The target was a DUF1440 domain-containing protein from Oxalobacteraceae.

Target sequence: MKAFPLALRHGALSGSLASILSAAALAACGKRETGSMFAAVNAISHWLWGDRAALRDEPSFRHTALGYAIHHASGMFWGVLFERYVSRILDRKKVAPTLAAAAGATAVACFVDYQLTPHRLQPGYEMRLSRPALLLVYGAFGAGLAAGAWWLRRR

Starting minibinder sequence: MSKKDKNNPFYFPFYKVEQEDEAENSPEGLRAFLADADNQEEIAENIEDYPEYDGSEETRKRHLKLQEDIKKEVRAWLAALQ

All structures were computed models, and all binding outcomes were predicted from them rather than measured.

## Mutant 1: R62K+I70Y

In helix 4 of the starting binder, the first reference, Arg62 lay against target Arg128 and Ser130, and Ile70 against target Asp51, Arg52 and Leu55. Swapping in R62K+I70Y was predicted to leave a much weaker binder, and the pair was dropped. The mutant had no reliable pose, so contacts could not explain the loss.

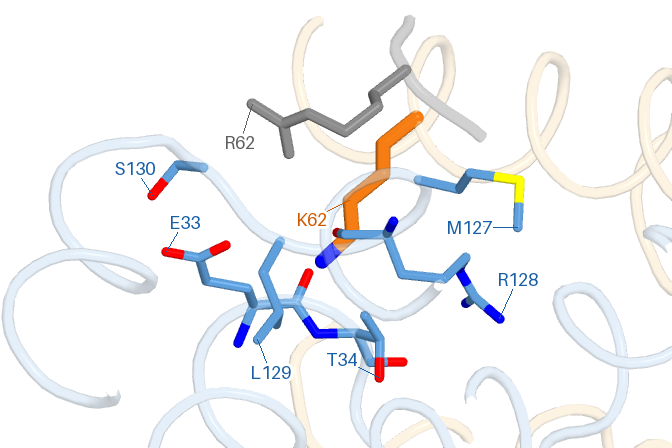
R62K on the reference pose near target Met127, Arg128 and Ser130, with the old side chain gray, the new one orange and target residues blue. Here and below, any dashes link polar atoms that lie close in one sampled model; the discussion ignores those that don't recur across predictions.

## Mutant 2: E24Y+D54H

Binder Glu24, in helix 2, formed salt bridges with target Arg56 and Arg62, while loop residue Asp54 had no steady partner. In E24Y+D54H, predicted recognition was far poorer than in the reference, which stood. The pose shifted: Tyr24 met target Trp49, Arg52, Arg62 and His63, and His54 grazed target Arg32. The ring's contacts probably could not replace a negative charge between two arginines.

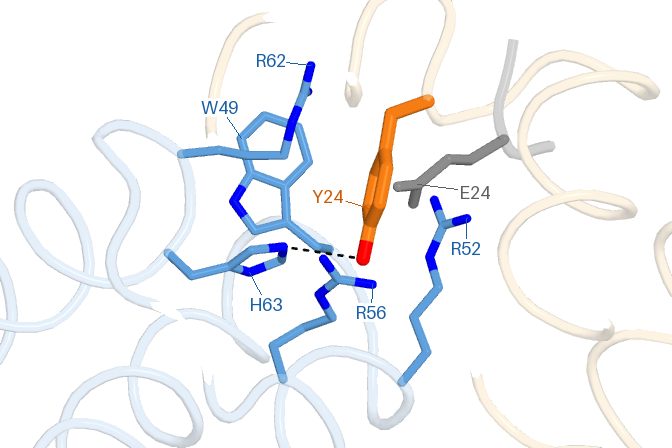
E24Y with target Trp49, Arg52, Arg56, Arg62 and His63.

## Mutant 3: V17F+E24W

In binder helix 2, Val17 rested on target Trp49, Phe61 and Arg62, and Glu24 paired with target Arg56 and Arg62. For V17F+E24W, the computed binding verdict was strongly unfavorable, and neither replacement was kept. No trustworthy pose emerged. Crowding by two large rings and the lost charge were both possible causes.

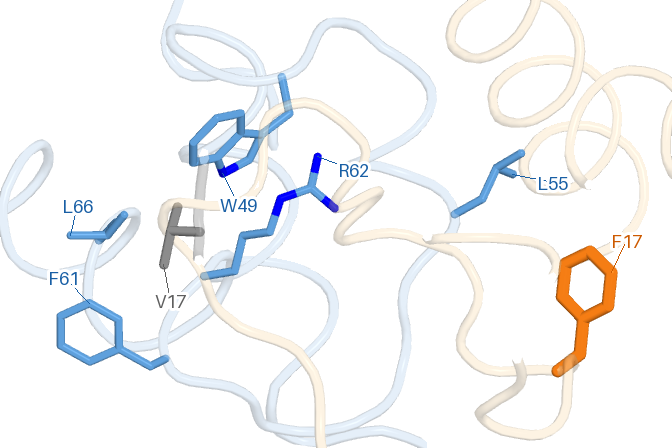
V17F on the reference pose, with target Trp49, Phe61 and Arg62.

## Mutant 4: E20Y+H63W

Binder Glu20, in helix 2, leaned on target Arg62, and binder His63, in helix 4, brushed target Leu55 and Arg128. E20Y+H63W was expected to leave the binder far less able to bind, and was set aside. The mutant could not be placed with confidence, leaving the cause unresolved.

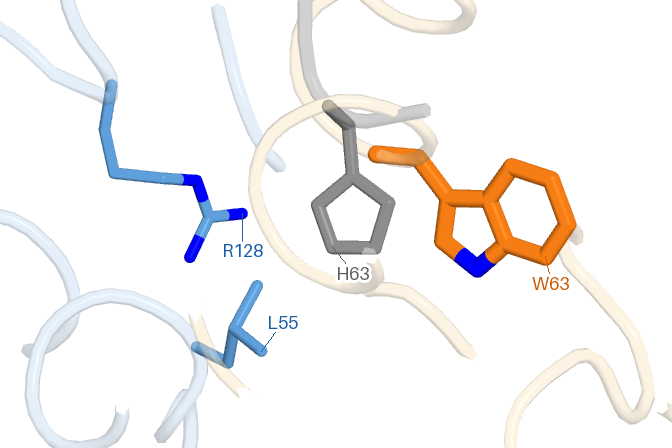
H63W on the reference pose, with target Leu55 and Arg128.

## Mutant 5: D69R+W77E

In binder helix 4, Asp69 had no steady contact and Trp77 only skimmed target Arg52. Introduced into the binder, D69R+W77E gave an improved predicted affinity, and this mutant became the reference. Arg69 formed a salt bridge with target Asp51, while Glu77 had no consistent partner in this model. Reversing the charge near a target carboxylate plausibly helped, though neither replacement was tested alone.

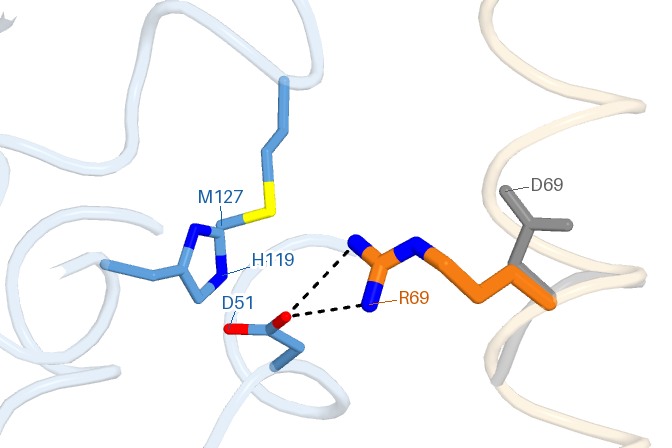
D69R with target Asp51, His119 and Met127.

## Mutant 6: G55M+Q67I

Binder Gly55, in a loop, made no lasting contact, and Gln67, in helix 4, sat on target Leu55. Swapping in G55M+Q67I produced a much stronger predicted binder, and both were carried forward. Ile67 still met Leu55, and Met55 lightly touched target Glu33. Helix 2 contacts also rearranged, with binder Glu20 gaining a hydrogen bond to the backbone of target Phe61. A nonpolar side chain may have suited the leucine better than an amide, but the credit belonged to the pair.

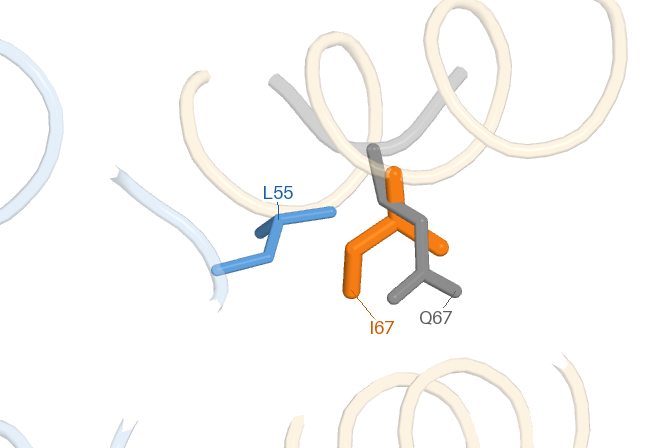
Q67I with target Leu55.

## Mutant 7: L30E+F33D

In binder helix 3, Leu30 grazed target Arg52, and Phe33 lay across target Arg52, Leu55 and Arg56. In L30E+F33D, modelled recognition fell far below that of the reference, which was retained. No dependable pose was found. Acids might seem suited to the nearby arginines, but the lost hydrophobic packing, at the interface or within the binder, probably mattered more.

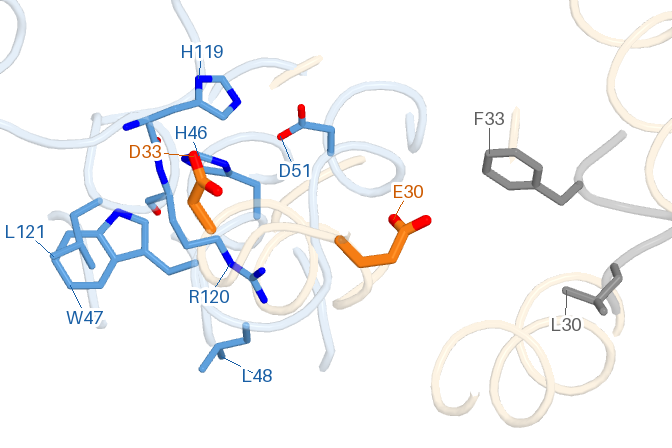
F33D and L30E on the reference pose, with target Trp47, Asp51 and Arg120 among the residues drawn.

## Mutant 8: E20I+D54N

Binder Glu20 contacted target Ser60, Phe61 and Arg62, hydrogen bonding to the backbone of the last two, and binder Asp54 now formed a salt bridge with target Arg32. The predicted verdict on E20I+D54N was strongly unfavorable, and the pair was discarded. Ile20 touched only target Arg62. Asn54 kept the packing and backbone hydrogen bond with Arg32 but lost the salt bridge. Removing either carboxylate could have caused the decline.

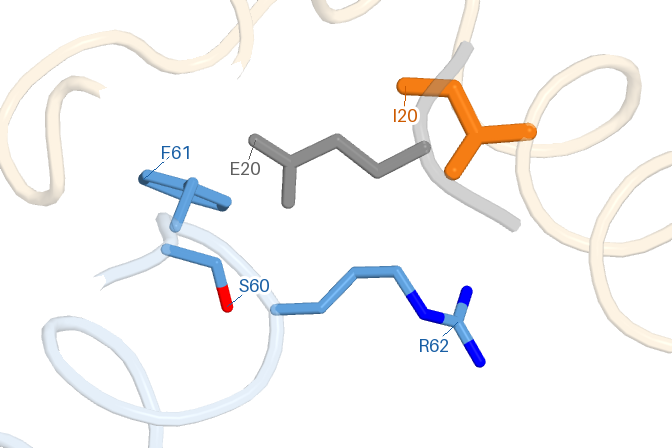
E20I with target Ser60, Phe61 and Arg62.

## Mutant 9: Q40N+Y53D

Binder Gln40, in helix 3, hydrogen bonded to the backbone of target Leu55, and loop residue Tyr53 covered target Thr34 and Gly35. Q40N+Y53D was predicted to leave the binder much less able to bind, so the reference stayed. Neither new residue held a steady contact. Both side chains were likely too short to reach the former partners.

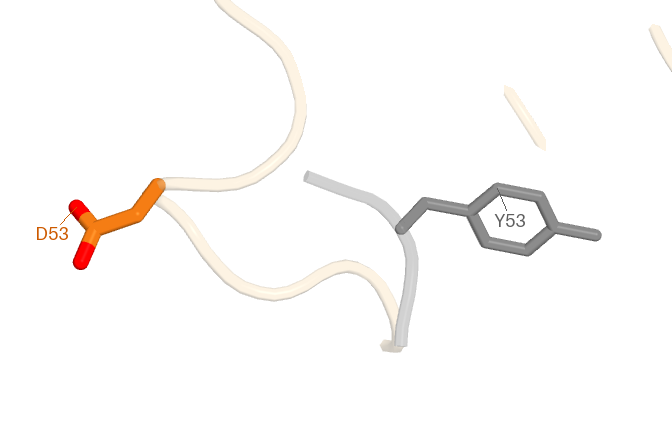
Y53D with the old binder laid onto the new pose and no target residue near enough to draw.

## Mutant 10: E24F+E77R

Binder Glu24 bridged target Arg56 and Arg62, and binder Glu77 had by now paired with target Arg52. Introducing E24F+E77R severely compromised the computed affinity, and neither was adopted. In a shifted pose, Phe24 rested on Arg52, and Arg77 brought a positive charge close to that same arginine. Lost salt bridges and added repulsion offered a likely explanation.

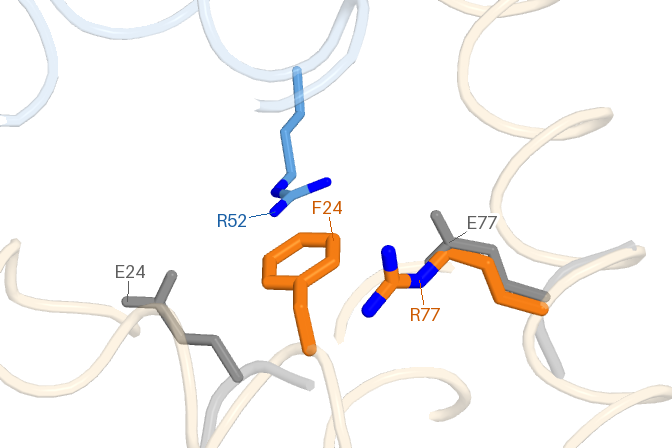
E24F and E77R near target Arg52, with the old binder laid onto the new pose.

## Mutant 11: P13F+K16I

In binder helix 2, Pro13 had no stable contact, and Lys16 lay against target Phe61. Swapping in P13F+K16I left a stronger predicted binder, which became the reference. Phe13 reached target Phe61, Ala65 and Leu66, while Ile16 stayed on Phe61. Fuller burial of this nonpolar patch was the probable benefit, although removing a proline might also have steadied the helix.

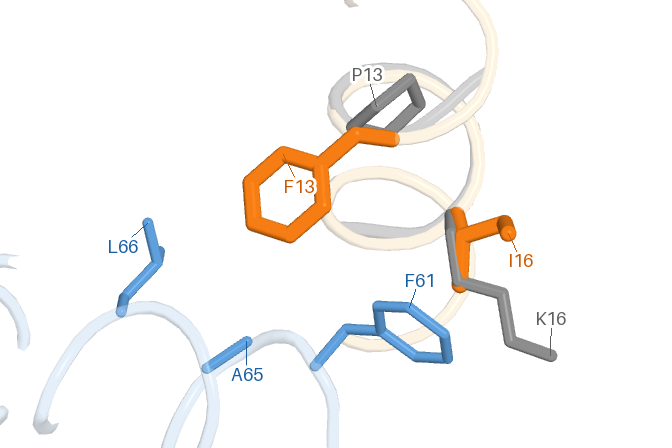
P13F and K16I with target Phe61, Ala65 and Leu66.

## Mutant 12: E45K+H63L

Binder Glu45, in helix 3, had no regular partner, while binder His63 touched and hydrogen bonded to target Arg128. In E45K+H63L, predicted recognition was about equal to that of the reference, which remained in place. Lys45 found no partner either, and Leu63 lay on Arg128 without the hydrogen bond, suggesting that this bond was dispensable.

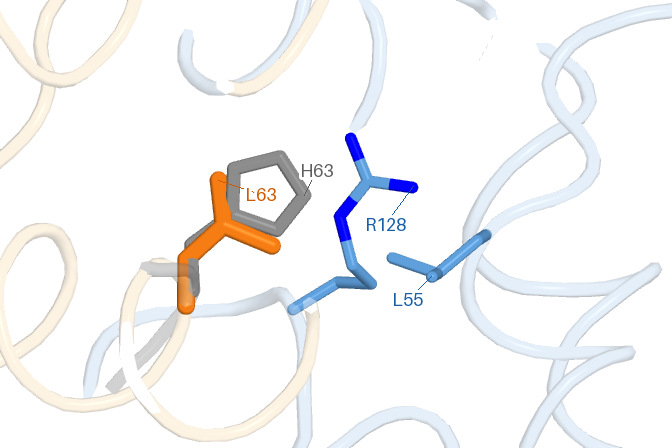
H63L with target Leu55 and Arg128.

## Mutant 13: Q40R+L66V

Binder Gln40 bonded to the backbone of target Leu55, and binder Leu66, in helix 4, spanned target Leu55 and Met127. For Q40R+L66V, the modelled binding verdict was strongly unfavorable, and the pair was dropped. Arg40 kept the hydrogen bond and added a salt bridge to target Asp57, but sat near target Arg128. Val66 reached only Met127. Repulsion between the arginines or thinner packing may have outweighed the new bridge.

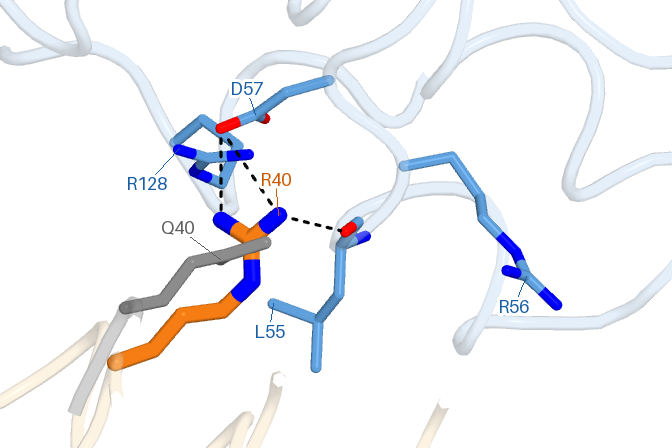
Q40R with target Leu55, Arg56, Asp57 and Arg128.

## Mutant 14: D21Y+E77Y

Binder Asp21, in helix 2, formed a salt bridge with target Arg62, as Glu77 did with target Arg52. D21Y+E77Y was expected to leave the binder about as able to bind, and was not carried forward. Tyr21 settled against target Trp49 and Arg62, whereas Tyr77 had no steady contact. Either the two bridges contributed little, or new contacts, including binder Val74 on target Arg52, compensated.

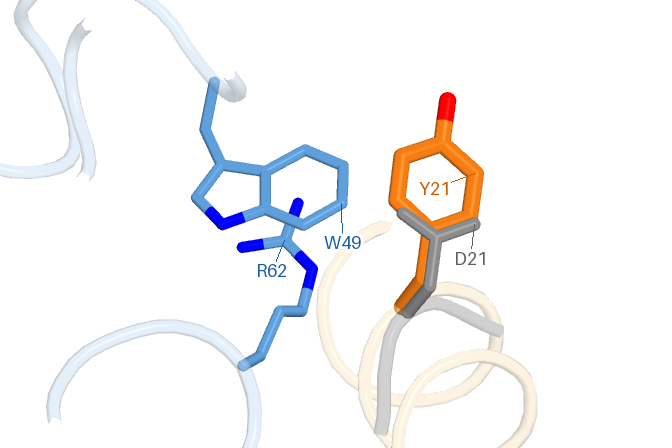
D21Y with target Trp49 and Arg62.

## Mutant 15: R62A+L66Y

Binder Arg62 hydrogen bonded to the backbone of target Glu126 and Leu129, and binder Leu66 touched target Leu55 and Met127. Once introduced, R62A+L66Y lowered the predicted affinity, and the reference held. Ala62 made no lasting contact. Tyr66 retained both partners, added target Asp51 and Ala54, and hydrogen bonded to the target backbone. These gains perhaps failed to repay the loss of the arginine, though the tyrosine could have carried its own cost.

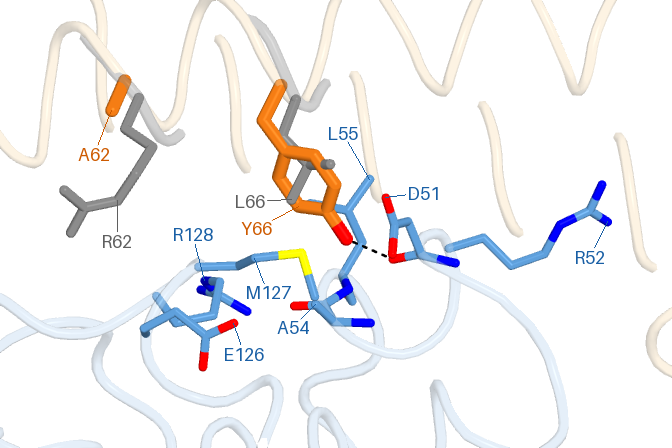
L66Y and R62A with target Asp51, Ala54, Leu55, Glu126 and Met127.

## Mutant 16: H63E+E77D

In binder helix 4, His63 hydrogen bonded to target Arg128, and Glu77 paired with target Arg52. Swapping in H63E+E77D left a roughly equal predicted binder, so the reference was unchanged. Glu63 formed a salt bridge with Arg128, and Asp77 preserved the one with Arg52. Exchanging one polar contact for another apparently gained little.

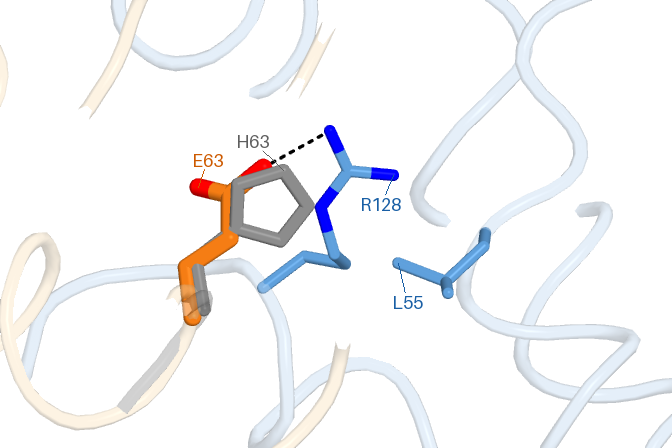
H63E with target Leu55 and Arg128.

## Mutant 17: V17Y+E20F

Binder Val17 nestled against target Phe61, Arg62 and Leu66, and Glu20 bonded to the adjoining target backbone. In V17Y+E20F, computed recognition was far poorer than in the reference, and the pair was rejected. Tyr17 moved to target Leu48 and Trp49, while Phe20 met target Trp49, Phe61 and Arg62 without hydrogen bonds. Binder Phe13 lost its whole patch, suggesting that the added bulk had disturbed the seating of helix 2.

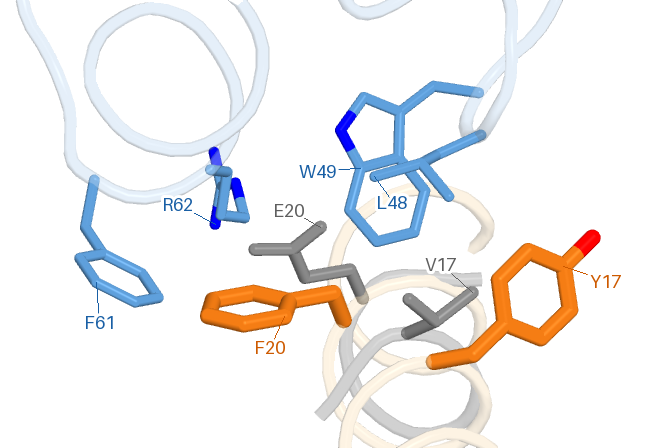
E20F and V17Y near target Leu48, Trp49, Phe61 and Arg62, with the old binder laid onto the new pose.

## The final design and what the predictions favored

The best design carried D69R+W77E, G55M+Q67I and P13F+K16I. It had a confidently modelled interface and was predicted to bind far better than the start.

Final sequence: MSKKDKNNPFYFFFYIVEQEDEAENSPEGLRAFLADADNQEEIAENIEDYPEYDMSEETRKRHLKLIERIKKEVRAELAALQ

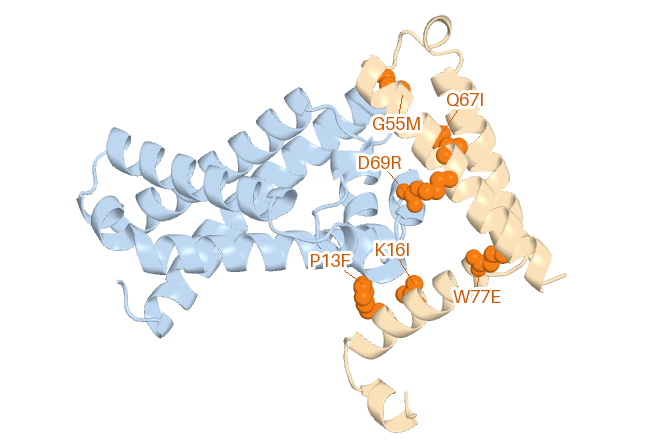
The final complex, with the target pale blue, the binder pale orange and side chains that differ from the start as orange spheres.

The predictions favored nonpolar cover over two target patches: binder Phe13, Ile16 and a compact Val17 around target Phe61, and binder Phe33, Leu66, Ile67 and Ile70 around target Leu55. Beside these, they favored binder Glu24 between target Arg56 and Arg62, Asp54 by target Arg32, Arg69 opposite target Asp51, and the ring of Tyr53 over target Thr34 and Gly35. Binder Glu20, Gln40 and Arg62 supplied polar side chains long enough to reach the target backbone. Binder positions 21, 45 and 63 tolerated the changes tried, and 77 accepted either acid or tyrosine.

Because replacements came in pairs, each position's share remained an inference. Within that limit, the predictions argued against aromatic rings at binder positions 17, 20, 24 and 70, acids at 30 and 33, shorter side chains at 40, 53, 62 and 66, and arginines at 40 or 77, where they faced the target's own.